A binder for the NIF system FeS cluster assembly NifU N-terminal domain-containing protein has to satisfy two kinds of chemistry. An extended, lysine-rich strand presents charges and backbone groups that need hydrogen-bond partners, while the neighboring helices and loops present aromatic rings to be shielded from water. Here a 65-residue minibinder spans both surfaces. All structures and outcomes are model predictions, so experiments might show different effects on binding.

Target sequence: MKKKKNKKIGDVIGKNKGKSWLYTGIVKDHFFHPRNVLLDETNYQYDGKGIAGNPLCGDIMALWIKVDPKTQKIKDCKWRTYGCASAISATSMLSVMVTEKGGIAVKKALNLKPQQIIERLGGLPELKFHCSVLGLDALKEAINDYLKNKETK

Starting binder: NDEDKPWVAELITIDENGDSGPKQFLLAKTEEEADRLVERQIERTFSEFGDEPELRVRWQIYERN

Predicted structure:
């Protein structure tokens, strides 16, 4: 890789250790085929940005939205994270939920509940619920960022 | 969390079919901290998918400009 400045690289293969969370096929799909991940921030134009952390595990989520000014619907939702599989899968699903079928209004998105995301994932182990809300927290901050900027204009 | 964390760790998790999760970025103050963050993330990934087919984690650590 040309970008590395010759610092350090690794490639690790894990083996089954007989331990697992009971993730659904939908959760696994969203982890290995994540939707709407922001690959390059450099030229991405957005209307609102949110950053959320999970104090229980220290994970951080960044999320960006674009909003159609005429309809007030979310027309794009991108995210990046360091997080667990449930946080990644839940945020991937959330990004689909808010942009599918022409998008949902920002004020309706503020009322989304974690259970709606969990239901779309086909369920999630209860111990993983706190990690799974990180994307929703970032989304609400992004919407509030958008509304604040809109008010000052 | 920006200027005082010049070290970057990038990780990508790949399944047996070559499909990958999102690229993850960890920022650190020192190379030693970046090493620990990578090690922790690898352990977390394998523990979450411990009964799945063999997984692969590719990672790199570098100092950003």
């Amino acid at each position: 890789m040309k970008k590395k400045k010759n610092k350090k690289i690794g490639d690790v293969i894990g083996k089954n250790k007989g331990k697992s969370w009971l993730y659904t096929g939908i959760v696994k799909d969203h982890f290995f085929h994540p939707r709407n991940v922001l690959l390059d921030e450099t030229n991405y134009q957005y209307d609102g940005k949110g950053i959320a952390g999970n104090p229980l595990c220290g994970d951080i989520m960044a999320l960006w939205i674009k909003v159609d000014p005429k309809t007030q619907k979310i027309k794009d939702c991108k995210w990046r994270t360091y997080g667990c599989a449930s946080a990644i899968s839940a945020t991937s699903m959330l990004s689909v939920m808010v942009t599918e079928k022409g998008g949902i209004a920002v004020k309706k998105a503020l009322n989304l509940k974690p259970q709606q995301i969990i239901e779309r994932l086909g369920g999630l182990p209860e111990l993983k619920f706190h990690c799974s809300v990180l994307g929703l927290d970032a989304l609400k901050e992004a919407i509030n960022d958008y509304l604040k900027n809109k008010e000052t204009k | 969390n920006d200027e005082d964390k010049p070290w970057v760790a990038e990780l990508i998790t790949i399944d047996e079919n070559g499909d990958s999760g999102p690229k993850q970025f960890l920022l650190a103050k020192t190379e030693e901290e970046a090493d620990r963050l990578v090690e922790r993330q690898i352990e977390r990934t394998f523990s979450e998918f411990g009964d799945e087919p063999e997984l692969r984690v590719r990672w790199q650590i570098y100092e950003r400009n």

Mutations are always in the binder, and each step is made from, and compared with, the best design so far.

Problem 1. Binder Q24, in strand 2, touches target I88 and hydrogen-bonds to the backbone of target G83. Loop residue G50 grazes target N16 and S20, and Q60, in strand 3, rests on target I9. What do Q24W, G50S and Q60E do?

Solution. They are computed to be unfavorable. The complex cannot be modelled reliably, so no contacts explain the loss, and the starting design stays.

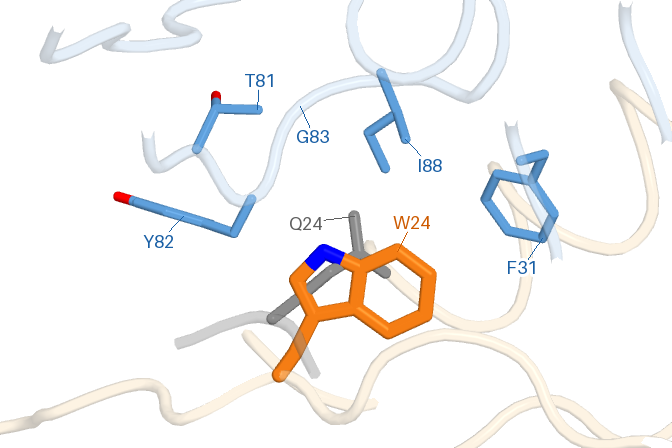
Q24W near target F31, Y82, G83 and I88, with the old side chain gray, the new one orange and target residues blue. Here and below, any dashes link polar atoms that lie close in one sampled model; the discussion ignores those that don't recur across predictions.

Problem 2. Binder D15, in a loop, touches target F32, and I26's position in strand 2 starts as a leucine against target Y82. T45, in the binder's helix, has no stable partner. How do D15N, L26I and T45Y fare?

Solution. This step is predicted to be highly advantageous, and all three mutations are carried forward. N15 and I26 keep the old partners. Y45 lies against target F31, C84 and A85 and hydrogen-bonds to the G83 backbone, while binder L37 gains a backbone hydrogen bond to target Y82. Tyrosine plausibly fills space that threonine cannot reach, though its contribution is not isolated.

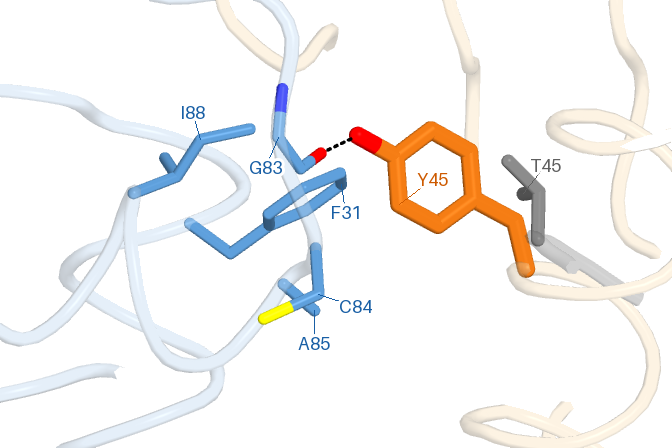
T45Y with target F31, G83, C84 and A85.

Problem 3. In the binder, helix residue F46 covers target V12 and G14, and loop residue D51 forms a salt bridge with target K28. What follows from F46Y and D51P?

Solution. The pair is predicted to be very harmful. Y46 adds hydrogen bonds to the backbone of target V12 and G14, but P51 trades the salt bridge for contact with target W21. The lost charge, proline's rigidity or the cost of stripping water from a hydroxyl may outweigh the new bonds.

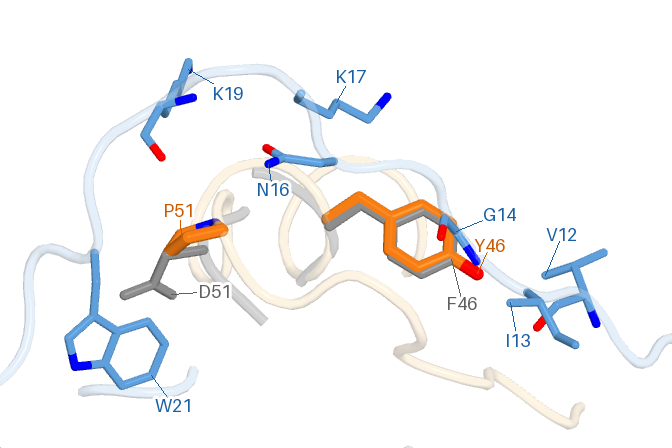
F46Y and D51P with target V12, G14 and W21.

Problem 4. Binder helix residue S47 only brushes target K19, S20 and W21, and binder G50 skims the same target loop. What about S47D with G50S?

Solution. The result is computed to be favorable, and both mutations join the best design so far. D47 contacts target W21, S50 contacts target K19, and binder E48 gains a hydrogen bond to target Y23. Slightly larger polar side chains may fit this loop more closely, with the negative charge suiting its lysines.

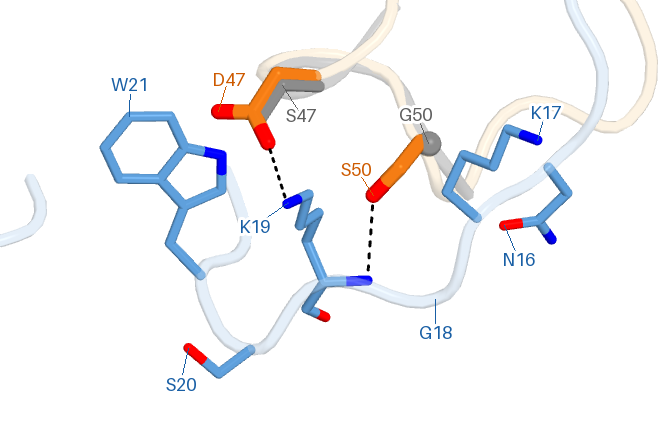
S47D and G50S with the target loop from N16 to W21.

Problem 5. Binder Q24 now lightly touches target T81, Y82, G83 and I88. Binder E32, in the helix, has no lasting contact, and Q60 meets target I9. What is the effect of Q24W, E32A and Q60E?

Solution. It is predicted to be severely damaging. E60 forms a salt bridge with target K4 and W24 leans on target Y82, but binder L37 loses its packing and hydrogen bond with that tyrosine. The bulky indole may disturb how Y82 meets the binder's helix.

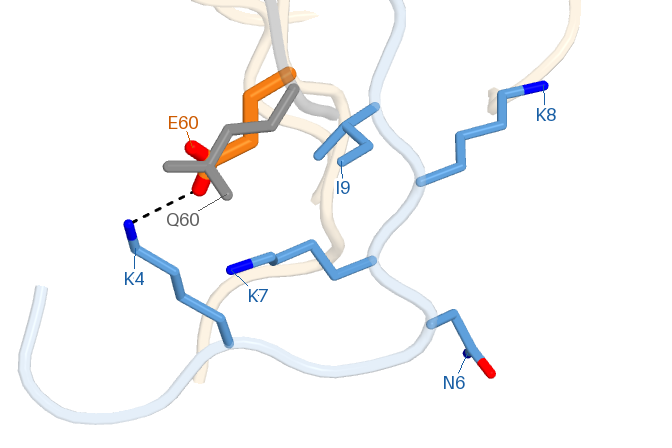
Q60E with target K4, K7 and I9.

Problem 6. Binder R58, in strand 3, makes a salt bridge with target D11, while Q24 sits loosely beside target Y82. How does Q24W do alongside R58K?

Solution. This combination is computed to be strongly unfavorable. W24 contacts target Y82 as binder L37 lets go of it. K58 still touches target D11 but loses the salt bridge, perhaps because lysine lacks arginine's reach and forked head. Either mutation could be responsible.

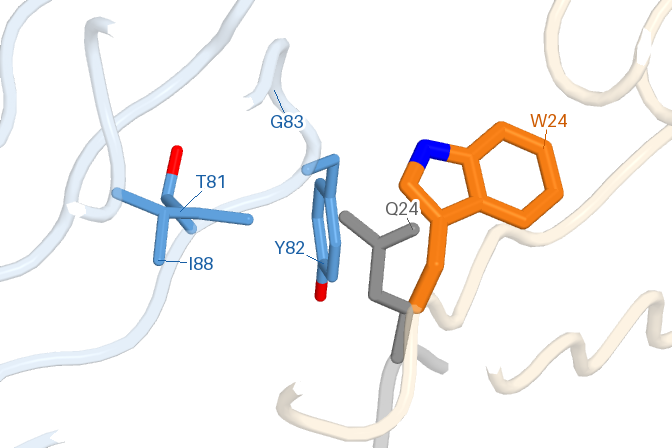
Q24W with target T81, Y82, G83 and I88.

Problem 7. Binder loop residue K23 has no regular partner. What if K23R accompanies Q24W and R58K, at the positions facing target Y82 and D11?

Solution. The trio is predicted to be very harmful. R23 finds no partner either, and the same losses recur at target Y82 and D11. An arginine that does not engage the target apparently cannot make up for them.

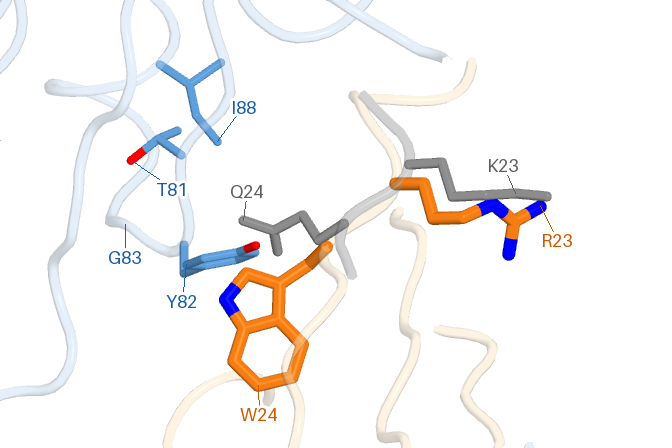
Q24W and K23R with target T81, Y82, G83 and I88.

Problem 8. Binder helix residue Q41 touches target Y82 and hydrogen-bonds to the G83 backbone. In binder strand 3, V57 and W59 pair backbones with target V12 and G10, and W59 lies across target K8 to G10. What comes of Q41M, V57A and W59I?

Solution. The step is predicted to be severely damaging, and it yields no trustworthy bound structure. One can only infer a cause: methionine cannot replace the amide's hydrogen bond, and the smaller strand residues would bury less surface.

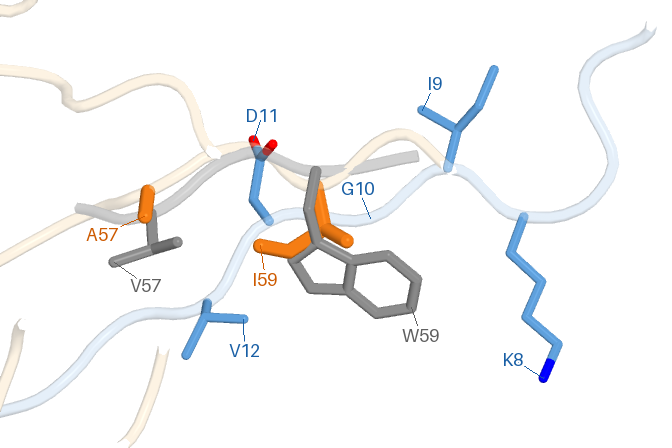
W59I and V57A with the target strand from K8 to V12.

Problem 9. Binder T13, in strand 1, rests on target F31, and Q24 grazes target Y82. How do T13V and Q24W turn out?

Solution. Together they are computed to be strongly unfavorable. V13 reaches both target F31 and F32, and W24 packs against target Y82 and hydrogen-bonds to its backbone. However, binder I26 and L37 both lose Y82, which suggests that the new contacts replace better ones.

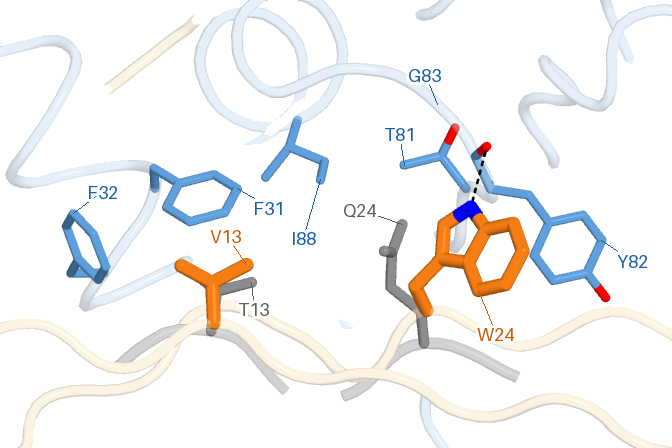
Q24W and T13V with target F31, F32 and Y82.

Problem 10. Binder K23 lacks a steady contact, and Q24 lies at the edge of target Y82. What happens with just K23R and Q24W?

Solution. These mutations are predicted to be very harmful. R23 merely brushes target R80 and T81, and W24 again gains target Y82 while binder L37 loses its packing there. With binder R58 intact this time, tryptophan is the likeliest cause, although it is not tested alone.

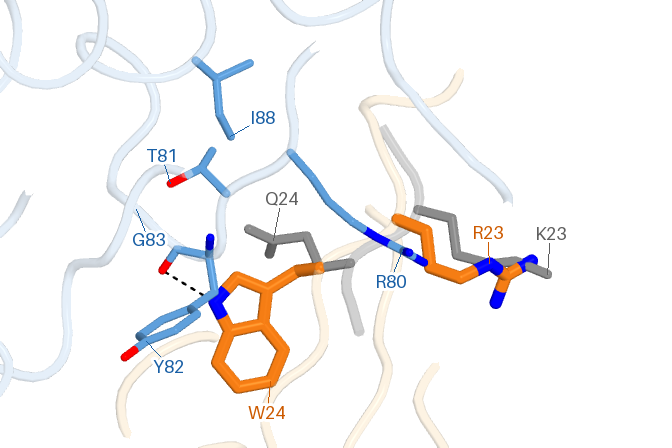
Q24W and K23R with target R80, T81 and Y82.

Problem 11. Binder I26 touches target Y82. Helix residue R44 of the binder forms a salt bridge with target D59 and touches G83 and C84, while binder W59 covers target K8 to G10. What do I26T, R44K and W59M do?

Solution. They are computed to be unfavorable. T26 and M59 keep the old contacts, and K44 keeps the salt bridge but leaves target G83 and C84. Binder R40 also loses target C57 and D59. The smaller or more polar replacements probably fit less snugly.

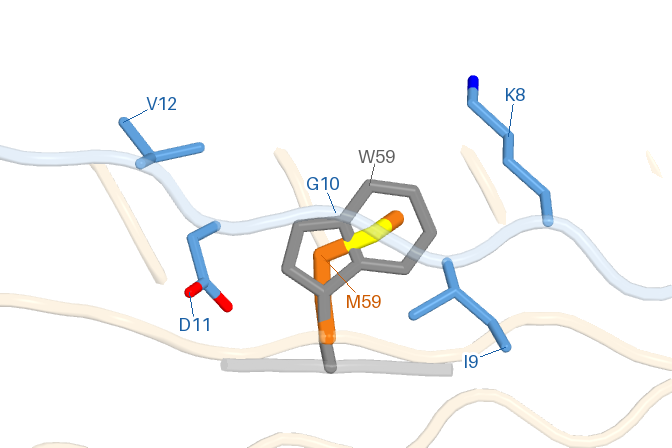
W59M with target K8, I9 and G10.

Problem 12. Binder Y45 engages target F31, G83, C84 and A85, while D47 and S50 touch target W21 and K19. What results from Y45S, D47E and S50G?

Solution. The step is predicted to be tolerated, with about no change, and is not adopted. S45 has no steady contact and E47 only faint ones. Yet G50 forms a backbone hydrogen bond with target K17, and binder Q24 now engages target Y82 and the G83 backbone. These gains may compensate, so Y45 appears dispensable in this setting.

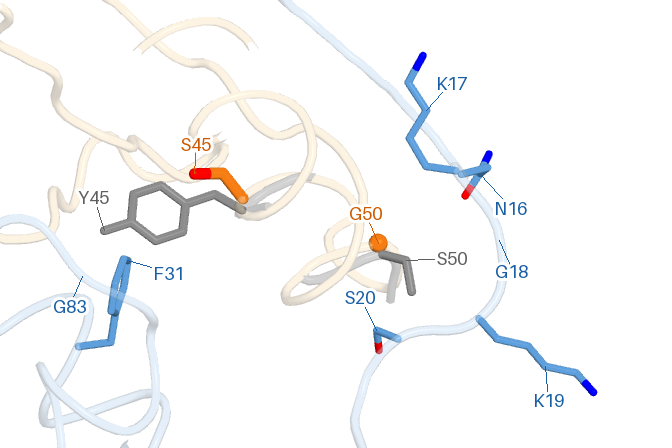
S50G and Y45S with target K17, K19, F31 and G83.

Problem 13. Binder loop residue D19 touches target H33. In binder strand 3, R56 forms a salt bridge with target D11 and rests on I13, while Y62 meets target K4. How do D19P, R56Y and Y62F fare?

Solution. The set is predicted to be severely damaging. Its placement on the target is too uncertain to read contacts from. Removing the positive charge opposite target D11 is one plausible cost, and stiffening the loop is another.

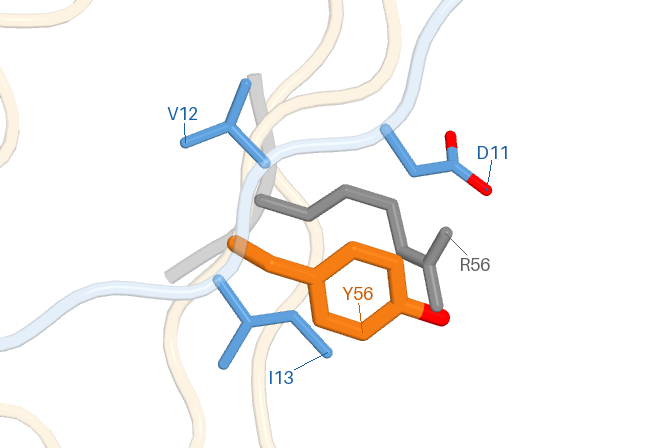
R56Y with target D11, V12 and I13.

Problem 14. Binder D19 meets target H33, binder R44 pairs with target D59, and binder W59 lies along target K8 to G10. What about D19N, R44H and W59L?

Solution. This step is computed to be strongly unfavorable, with no dependable structure to show why. Histidine, shorter than arginine and mostly neutral, would probably lose the salt bridge, and leucine offers less surface than tryptophan.

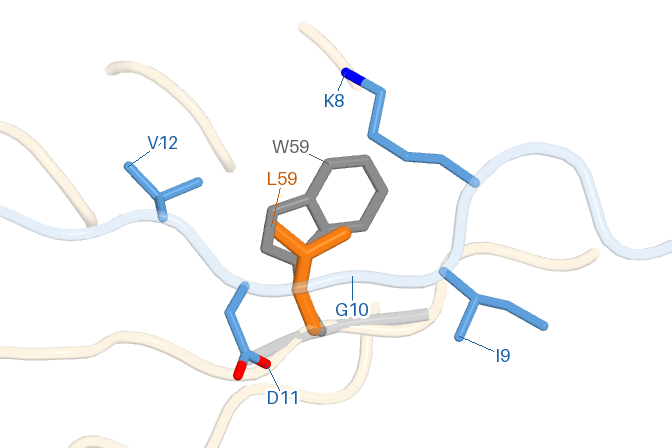
W59L with the target strand from K8 to V12.

Problem 15. Binder D19, R58 and Y62 contact target H33, D11 and K4, respectively. What follows from D19K, R58G and Y62D?

Solution. The outcome is predicted to be very harmful. Binder K19 touches target F32 and H33, D62 shifts to target K7, and G58 loses the salt bridge. Binder E63 also loses its backbone pairing with target K5. Glycine and aspartate are poor strand formers, so the paired strands may fray.

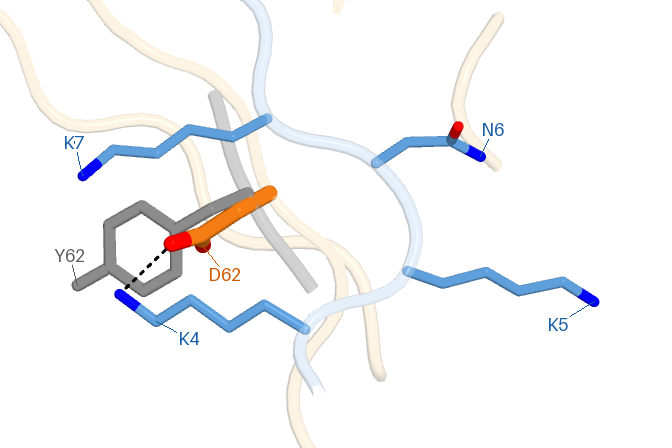
Y62D with target K4, K5, N6 and K7.

Problem 16. Binder helix residue F49 nestles among target Y23, F31, F32 and A85, and binder Q24 skims target Y82. What is the effect of Q24W with F49L?

Solution. It is predicted to be severely damaging. L49 keeps target Y23 and F31 but loses F32 and A85, and W24 again takes over from binder L37 at target Y82. Leucine may underfill the aromatic pocket, but its effect cannot be separated from that of Q24W.

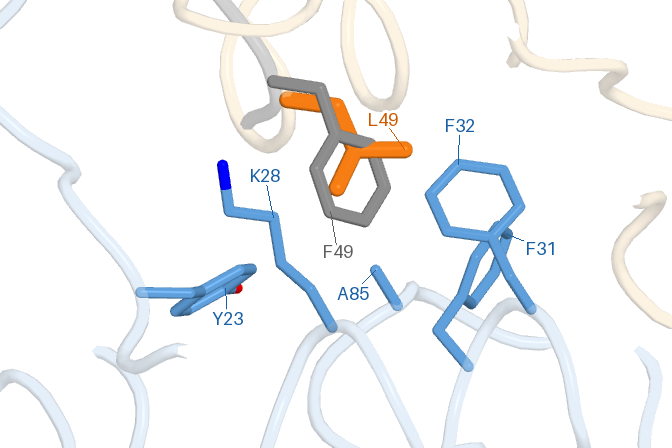
F49L with target Y23, F31, F32 and A85.

Problem 17. Binder R44 and R58 make salt bridges with target D59 and D11, and S50 touches target K19. How do R44K, S50G and R58S turn out?

Solution. They are computed to be strongly unfavorable. K44 holds no stable contact, G50 only grazes the target loop, and S58 hydrogen-bonds to target D11. Losing both salt bridges is a likely reason, together with binder L37's release of target Y82.

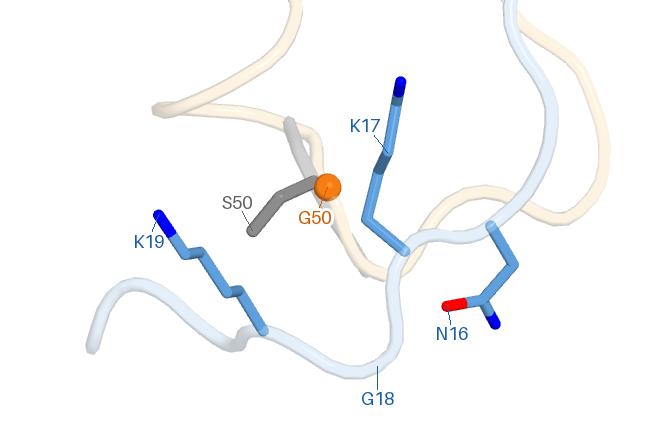
S50G with target N16, K17, G18 and K19.

Problem 18. Binder T13 rests on target F31, and Q60 on target I9. What happens with T13V and Q60E?

Solution. The pair is predicted to be harmless but brings no clear gain, so it is not kept. V13 retains target F31, and E60 adds salt bridges with target K4 and K7, which may be worth little if exposed to water. The result strengthens the case against Q24W in the earlier steps that included these mutations.

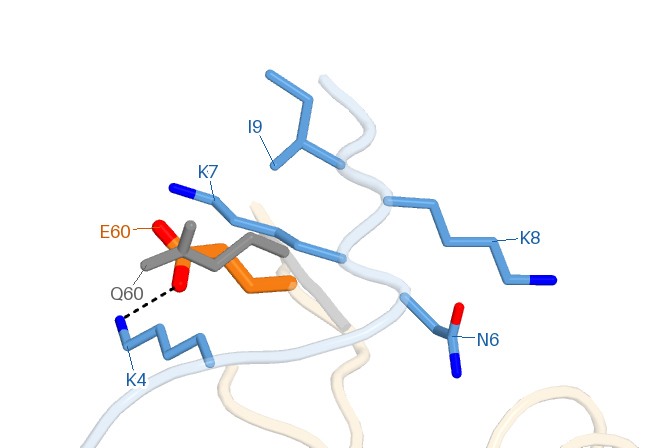
Q60E with target K4, K7 and I9.

Problem 19. Binder loop residue S20 brushes target F31 to P34, F49 sits among target Y23, F31, F32 and A85, and binder Y62 touches target K4. What do S20L, F49W and Y62W do?

Solution. The larger side chains are predicted to be very harmful as a set. L20 remains peripheral, W49 adds target V27 and K28, and W62 adds target K7. The contacts do not explain the loss, though crowding or strain is possible.

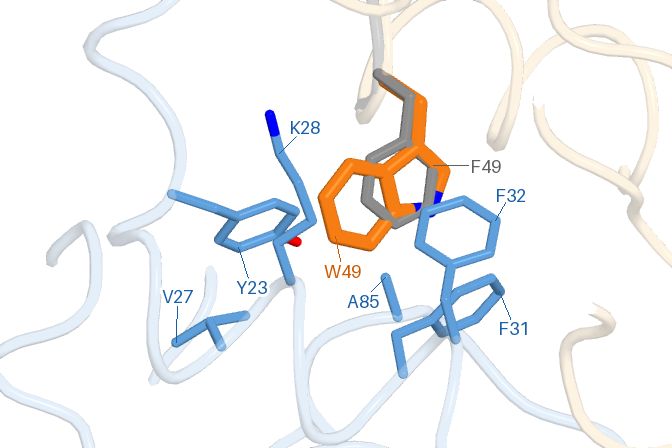
F49W with target Y23, V27, K28, F31 and F32.

The best design overall comes from step 4 and carries D15N, L26I, T45Y, S47D and G50S. Together these are computed to be strongly favorable relative to the start, and the interface is modelled with confidence.

Final binder: NDEDKPWVAELITINENGDSGPKQFILAKTEEEADRLVERQIERYFDEFSDEPELRVRWQIYERN

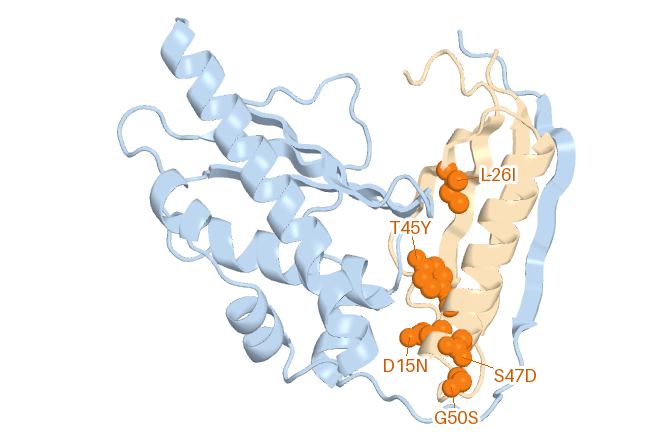
The whole final complex, with the target pale blue, the binder pale orange and the side chains that differ from the start as orange spheres.

The predictions favor a binder whose strand 3, from L55 to E63, pairs with the target's backbone, with arginines at 56 and 58 facing target D11 and tryptophan at 59 covering target K8 to G10. On the binder's helix, they favor arginines at 40 and 44 near target D59, glutamine at 41 by target G83, glutamate at 48 by target K128, and phenylalanines at 46 and 49 against the target's strand and aromatic pocket. Most of these preferences are inferred from grouped mutations.

The predicted gains come with binder N15, I26 and Y45 around target F31, F32 and Y82 to A85, and with the small polar D47 and S50 beside target W21 and K19, although S45, E47 and G50 together do about as well. The predictions argue most consistently against tryptophan at binder position 24, which tends to cost L37 its hold on target Y82. They also disfavor combinations that replace the salt-bridging arginines, shrink binder W59, resize binder F49 or pair F46Y with D51P, even when new contacts appear.